Substitutions in a minibinder against an OmpR/PhoB-type domain

The target is an OmpR/PhoB-type domain-containing protein from Sodalis glossinidius.

Target sequence: MQLIVLKKYIINDIIEFNADECVLVYIHTGDVTPLTLSTSRLLEYFVNSGGIILTRESLLENVWSKYGLTASGNNLNQYVSVLRRTLAGLGINNFIDTLPKVGFKLNPGVTITLPSDGEIAEHMPLVDHEKLSVVD

Starting binder sequence: NREELEFVLSLFISFYQDFEAYESLEDFREDYGEEDFENAASILLSSSDEEVRRLGEELASRFPYERLKNVSKEELRAFLEKIIEILERKLQ

Predicted structure:
Amino acid sequence: MQLIVLKKYIINDIIEFNADECVLVYIHTGDVTPLTLSTSRLLEYFVNSGGIILTRESLLENVWSKYGLTASGNNLNQYVSVLRRTLAGLGINNFIDTLPKVGFKLNPGVTITLPSDGEIAEHMPLVDHEKLSVVD
Amino acid sequence: NREELEFVLSLFISFYQDFEAYESLEDFREDYGEEDFENAASILLSSSDEEVRRLGEELASRFPYERLKNVSKEELRAFLEKIIEILERKLQ
């Protein structure tokens, strides 16, 4: 039973996704692109999917409904489109495949790896980032 | 405003990537419902840029939700290529 897991992912060897911080880091420059909480949760769901088909219903449930948020199929389309364009701007094209009338899946050409095993956080809080953790 | 146009651009890029995978535009319409097209048209029509407003007028008149099922893929593809090219230019 492992205690601490950093939610960091390496996408196509060029982007580090930090799900806890809701950021993308372009590895070559260190440039940070912030994500909204819902966009970050959407990306996290895809990167943990193992490439299986994610139905529109499962996406709405796992990104919004289980956190007490309401979303529609139009909201899903909006967030998928923003995620696609954000990743394309960072050099990741064709991240998500659409399966008509079913849902989406991670494109099989995308590689997801984990960073070094040496990155272990001393604290692993379960944090709801939609509350007071976002301050401008 | 810029954020709204970025959203519309992102949405139409997704339409462009996806619509060819559908057997019919009716099936595409079922996934990309009336609200997506109406919101996009409203944003375009509210722009201060005349060229962007003309795209909104074209979207609203040629591709309203109830007519989309009767539009050929070729007509939709041409419009999507046009709107993406124009919006990318405006947002550069």
């Amino acid at each position: 039973m492992q205690l601490i897991v950093l939610k960091k992912y390496i996408i196509n060897d060029i982007i580090e996704f930090n799900a806890d911080e809701c950021v993308l880091v372009y590895i070559h420059t260190g440039d940070v692109t912030p994500l909204t909480l819902s966009t970050s949760r959407l990306l996290e769901y895809f990167v943990n999917s193992g490439g299986i088909i994610l139905t529109r219903e499962s996406l709405l449930e796992n990104v919004w409904s289980k956190y007490g948020l309401t979303a529609s199929g139009n909201n899903l389309n909006q967030y998928v489109s923003v995620l696609r364009r954000t990743l394309a701007g960072l050099g990741i094209n064709n991240f998500i495949d659409t399966l008509p009338k079913v849902g989406f899946k991670l494109n099989p050409g995308v590689t997801i790896t984990l960073p070094s095993d040496g990155e272990i956080a001393e604290h692993m809080p379960l944090v709801d980032h939609e509350k007071l953790s976002v301050v401008d | 405003n810029r954020e709204e146009l970025e959203f519309v651009l992102s949405l139409f890029i997704s339409f462009y990537q996806d619509f060819e995978a559908y057997e019919s535009l009716e099936d595409f319409r079922e996934d990309y419902g009336e609200e997506d097209f109406e919101n996009a048209a409203s944003i375009l029509l509210s722009s201060s840029d005349e060229e962007v407003r003309r795209l909104g007028e074209e979207l609203a008149s040629r591709f309203p939700y109830e007519r989309l099922k009767n539009v050929s893929k070729e007509e939709l593809r041409a419009f999507l290529e046009k709107i993406i090219e124009i919006l990318e230019r405006k947002l550069q």

All structures and binding changes here are computed predictions, not measurements.

1. Does D27E/D31L weaken the interaction between the starting binder and the target? Yes, the predicted interaction is much weaker. In the binder's second helix, Asp27 forms a salt bridge with target Lys101, while Asp31 pairs with target Arg56 and hydrogen-bonds to target Asn77 and the Lys101 backbone. The variant cannot be placed reliably. Replacing a carboxylate with leucine beside basic residues is a likely cause, though the substitutions are not separated. The starting design remains the baseline.

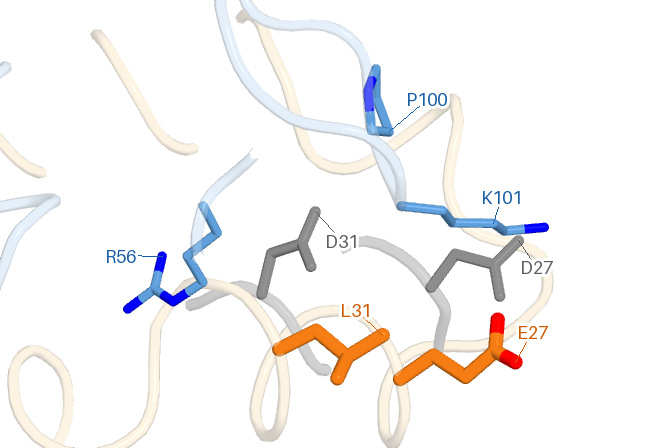
D27E/D31L near target Arg56, Pro100 and Lys101, with old side chains in gray, new ones in orange and target residues in blue. In every panel, a dashed line is a polar contact in that particular model; only those that persist from model to model count as bonds in the text.

2. True or false: with N70E, the binder no longer binds the target as well as the baseline. True, it is predicted to bind less well. Neither asparagine nor glutamate at this binder loop position makes lasting contact with the target. A hydrogen bond from binder Asp36 to target Asn77 disappears elsewhere, but the contacts do not show why. Asn70 stays.

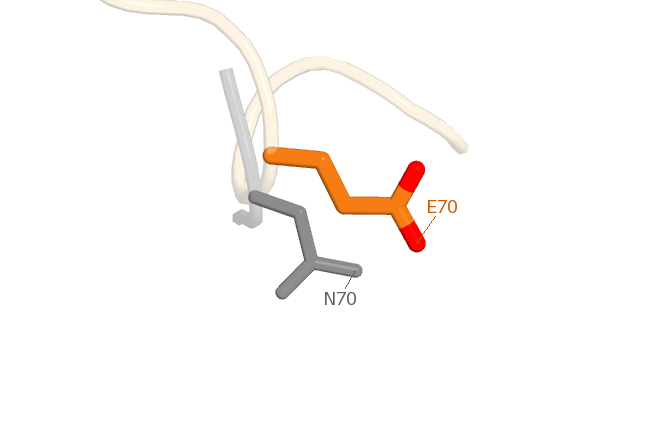
N70E, with no target residue close enough to be drawn.

3. What verdict would you give D18W for binding the target? Unfavourable; predicted binding goes down sharply. Asp18, in the binder's first helix, forms a salt bridge with target Arg84 and a hydrogen bond with target Thr98. With tryptophan, no dependable binding arrangement emerges. The indole cannot supply the negative charge and is probably too large for the site, so it is discarded.

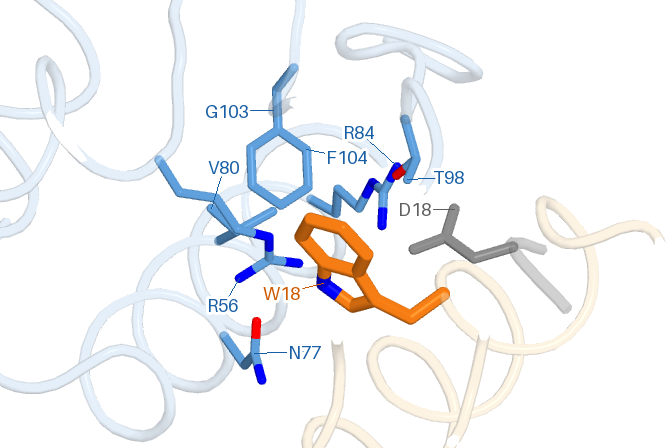
D18W laid onto the baseline pose, among target Arg56, Asn77, Val80, Arg84, Thr98, Gly103 and Phe104.

4. Does Y22I/Y32F weaken the interaction? Yes, it greatly weakens the modelled interaction. Binder Tyr22 sits in a loop against target Thr98 and Pro100, and binder Tyr32, in the second helix, rests on target Asn77. The variant's position on the target is uncertain. Isoleucine lacks the flat ring that suits a proline surface, and phenylalanine lacks tyrosine's hydroxyl; either loss could contribute. Both tyrosines are retained.

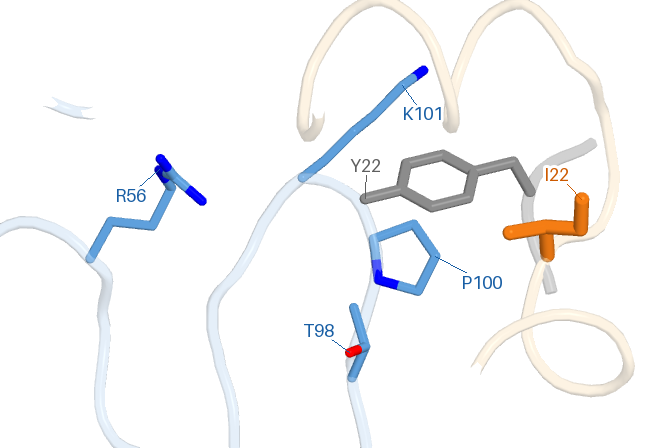
Y22I beside target Arg56, Thr98, Pro100 and Lys101.

5. True or false: with Q17F, the binder falls short of the baseline. True, it is expected to bind less well. Gln17 in the binder's first helix hydrogen-bonds to target Arg84, whereas phenylalanine finds no consistent partner. The ring appears to give up a polar interaction without gaining any packing in return, and Gln17 is kept.

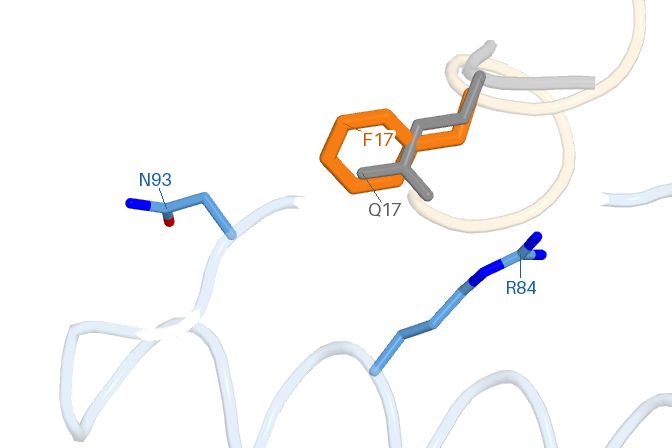
Q17F near target Arg84 and Asn93.

6. What verdict would you give L11I/Y22F? Unfavourable; computed binding goes down. In the binder's first helix, Leu11 only grazes target Asn77 and Ser81, while Ile11 settles against target Gln78. Binder Phe22 keeps the tyrosine's contact with target Pro100 but loses Thr98. Elsewhere, binder Ser14 gains a hydrogen bond to target Ser81, and binder Asp31 stops packing against target Arg56. The tyrosine hydroxyl may help seat the loop, but either substitution could be responsible, and neither is kept.

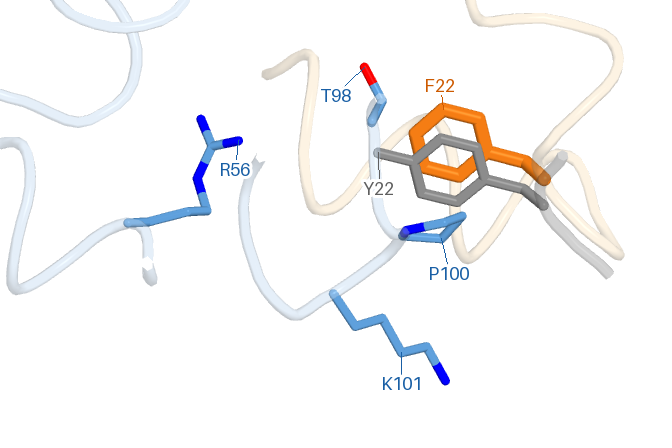
Y22F beside target Arg56, Thr98, Pro100 and Lys101.

7. Does S10A weaken the interaction? No, the predicted interaction tightens greatly. Ser10 in the binder's first helix lies against target Ser81 and Arg85, and alanine keeps only the Arg85 contact. Binder Ser14 gains a hydrogen bond to target Ser81, while binder Leu9 loses touch with target Arg85. Alanine favours a helix and removes a hydroxyl that made no hydrogen bond to the target, which may let this helix sit better. S10A joins the baseline.

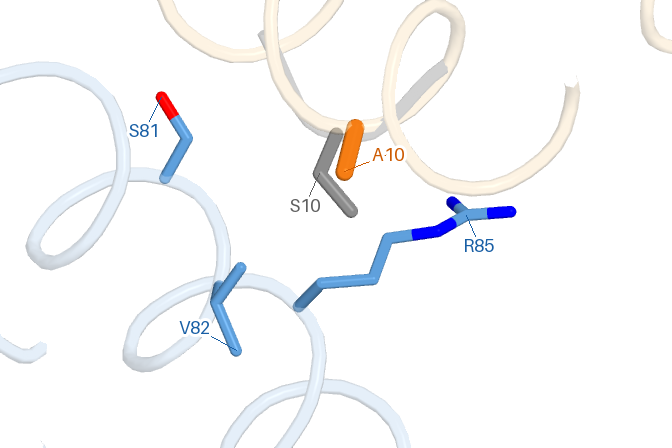
S10A facing target Ser81, Val82 and Arg85.

8. True or false: with Y22M/D27Y, the binder no longer binds as well as the new baseline. True, it is predicted to bind far less well. The variant removes both the binder ring resting on target Thr98 and Pro100 and a carboxylate paired with target Lys101, and it has no trustworthy docked position. Flexible methionine and neutral tyrosine probably replace these poorly, though their separate costs are unknown. The pair is dropped.

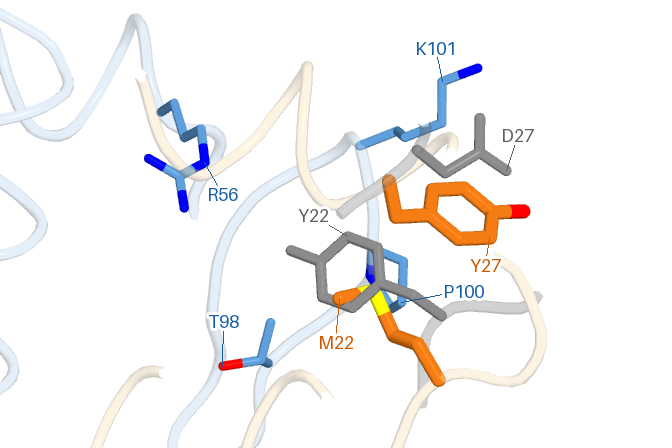
Y22M/D27Y laid onto the baseline pose, with target Arg56, Thr98, Pro100 and Lys101.

9. What verdict would you give A21Y? Unfavourable; modelled binding drops steeply. Ala21 in the binder's first helix touches target Pro100. Tyrosine also reaches target Asp97 and Thr98, hydrogen-bonding to Asp97, but the binder shifts. Although its Asp31 backbone gains a hydrogen bond to target Arg56, its Phe7 and Ala10 lose their packing against target Val82 and Arg85, and its Ser14 loses the bond to target Ser81. The large ring seems to lever the helix out of place. Ala21 stays.

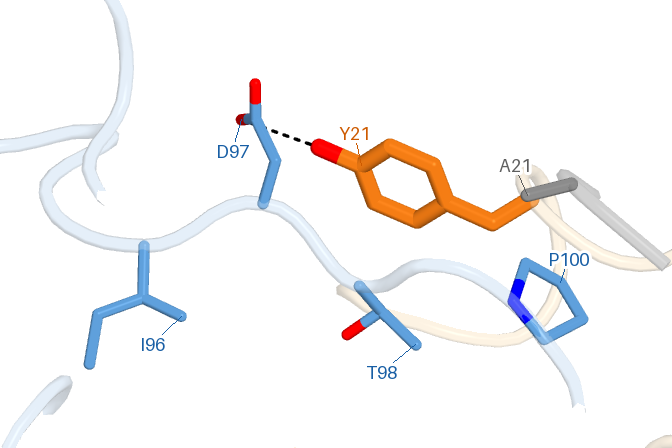
A21Y with target Ile96, Asp97, Thr98 and Pro100.

10. Does D18T/Y22I weaken the interaction? Yes, by a large predicted margin. Threonine cannot reproduce the salt bridge from binder Asp18 to target Arg84, and isoleucine probably fits target Thr98 and Pro100 less well than binder Tyr22 does. No convincing complex results, and the loss cannot be apportioned between the substitutions. The baseline is unchanged.

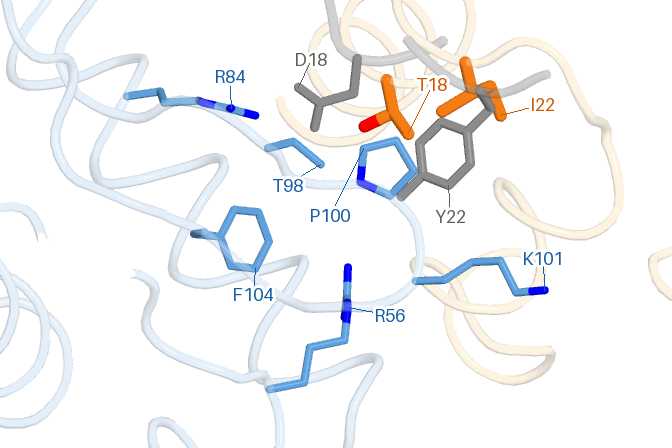
D18T/Y22I laid onto the baseline pose, near target Arg56, Arg84, Thr98, Pro100, Lys101 and Phe104.

11. True or false: with D18A, the binder no longer matches the baseline. True, its computed binding is much poorer. Alanine still touches target Thr98 but loses the hydrogen bond to it and the salt bridge to target Arg84. Binder Phe7 and Glu35 also stop packing against target Val82 and Asn74, respectively. Since small alanine and large tryptophan both fare badly, the carboxylate itself appears to matter, and binder Asp18 remains.

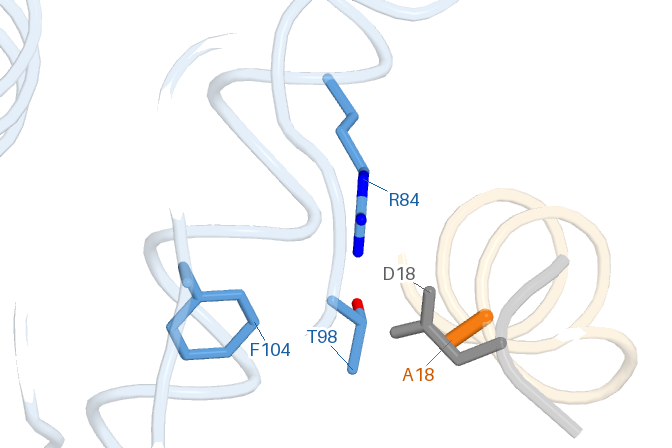
D18A beside target Arg84, Thr98 and Phe104.

12. What verdict would you give I13E/D36N? Favourable; predicted binding goes up. Ile13 in the binder's first helix hardly reaches target Arg85, whereas glutamate forms a salt bridge with it. In the third helix, binder Asp36 touches target Asn74 and hydrogen-bonds to Asn77; asparagine instead bonds to the target's Asn74 backbone and Gln78. Binder Leu9, Ala10 and Gln17 gain packing, although binder Asp27 and Asp31 lose their salt bridges to target Lys101 and Arg56, and Asp31 its bond to target Asn77. The new charge pair, the amide's hydrogen bonds or both may outweigh those losses. Both substitutions are carried forward.

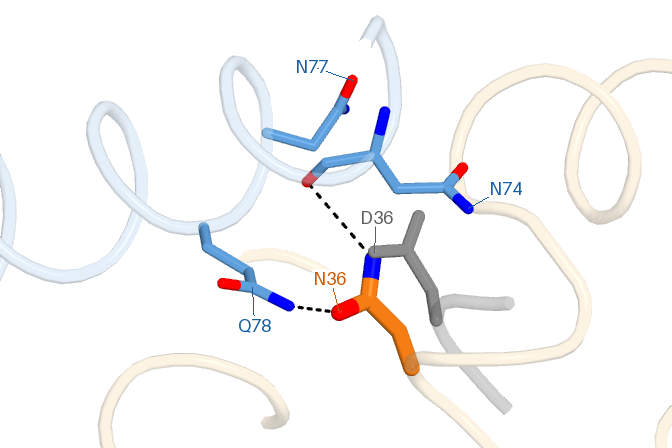
D36N with target Asn74, Asn77 and Gln78.

13. Does N70E weaken the interaction on this updated baseline? Yes, the modelled interaction is far weaker. Binder position 70 again has no stable target contact. Binder Phe7 loses target Gln78 and Val82, and binder Leu9 loses target Arg85, while binder Gln17, Ala21 and Asp27 gain contacts. The effect seems indirect, and the contacts leave its cause unexplained. Asn70 is retained.

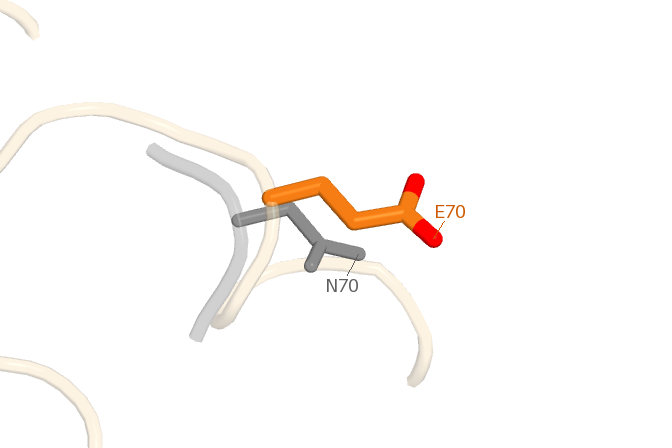
N70E, with the old binder laid onto the new pose and no target residue near enough to be drawn.

14. True or false: with L9Y/P64S, the binder no longer binds as well as the baseline. False; it is predicted to bind better now. Tyr9 in the binder's first helix lies against target Arg85 as leucine did, and its ring may offer the arginine a broader surface. Binder loop position 64 makes no persistent target contact before or after. Binder Gln17 gains a hydrogen bond to target Arg84, while binder Ala10 loses contact with target Ser81. Neither substitution can be credited alone, and both enter the baseline.

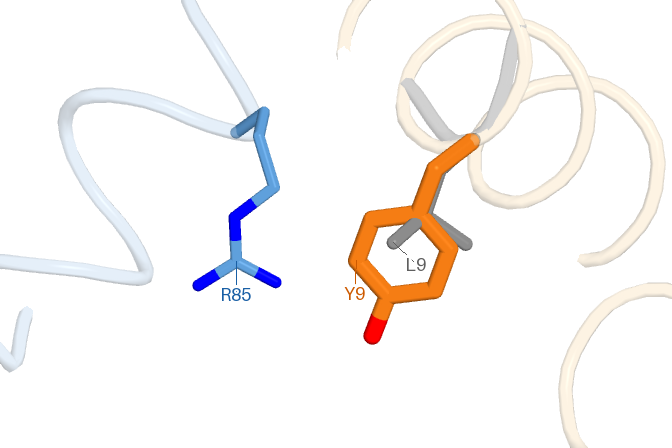
L9Y next to target Arg85.

15. What verdict would you give S14Y? Unfavourable; expected binding falls a long way. Ser14 in the binder's first helix nestles against target Ser81 and hydrogen-bonds to it and to target Arg84. With tyrosine, the binder has no well-defined placement. The ring probably crowds this close approach and carries its hydroxyl beyond serine's partners. Ser14 stays.

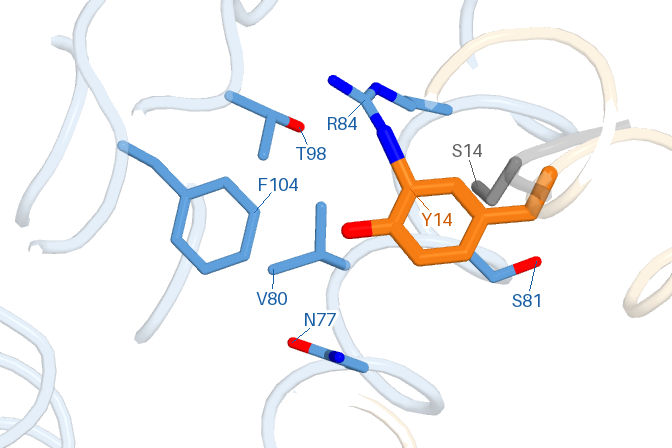
S14Y among target Asn77, Val80, Ser81, Arg84, Thr98 and Phe104.

16. Does Y22M/D31R weaken the interaction? Yes, the predicted weakening is large. In the baseline, binder Asp31 forms a salt bridge with target Lys101 and backbone-mediated hydrogen bonds with target Arg56 and Lys101. Arginine would bring positive charge to this basic patch, while methionine removes the binder ring lying on target Thr98 and Pro100. Either could explain why no reliable complex is found, and neither is adopted.

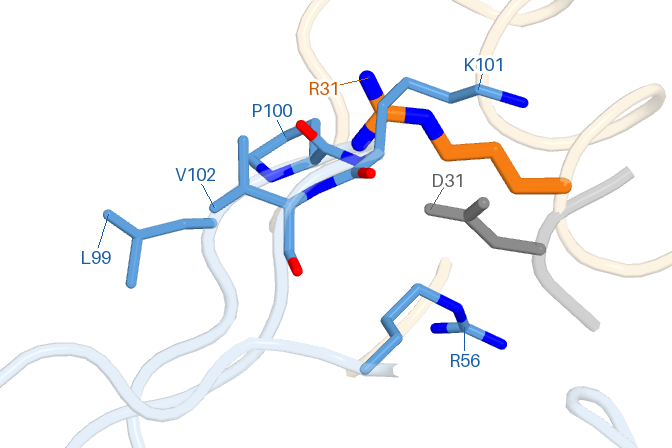
D31R laid onto the baseline pose, with target Arg56, Leu99, Pro100, Lys101 and Val102.

The best design overall is variant 14, which carries L9Y/S10A/I13E/D36N/P64S and is predicted to bind far better than the start, with a confidently modelled interface.

Final binder sequence: NREELEFVYALFESFYQDFEAYESLEDFREDYGEENFENAASILLSSSDEEVRRLGEELASRFSYERLKNVSKEELRAFLEKIIEILERKLQ

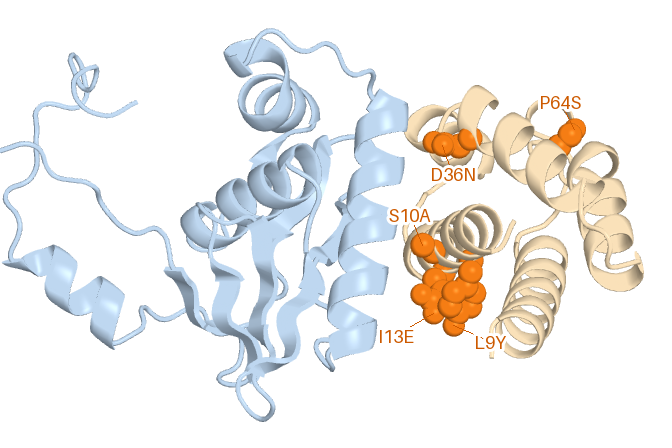
The final complex, with the target in pale blue, the binder in pale orange and side chains that differ from the start as orange spheres.

The predictions favour a binder whose first helix meets target Ser81, Arg84 and Arg85 with small side chains at close approaches and polar or acidic ones toward the arginines. Single substitutions support alanine at binder positions 10 and 21, serine at 14, glutamine at 17 and, especially, aspartate at 18. Binder Tyr9 and Glu13 against target Arg85, and binder Asn36 against target Asn74 and Gln78, are favoured only as members of pairs. Binder Phe7, never varied, covers target Gln78 and Val82.

Around target Arg56, Thr98, Pro100 and Lys101, the predictions favour keeping binder Tyr22 and the acidic Asp27, Glu30 and Asp31, with binder Tyr32 on target Asn77, although this rests on contacts and paired substitutions. They disfavour bulky rings at binder positions 14, 17, 18 and 21, removing carboxylates that face the target's basic residues, and glutamate at binder position 70, even though it lies outside the interface.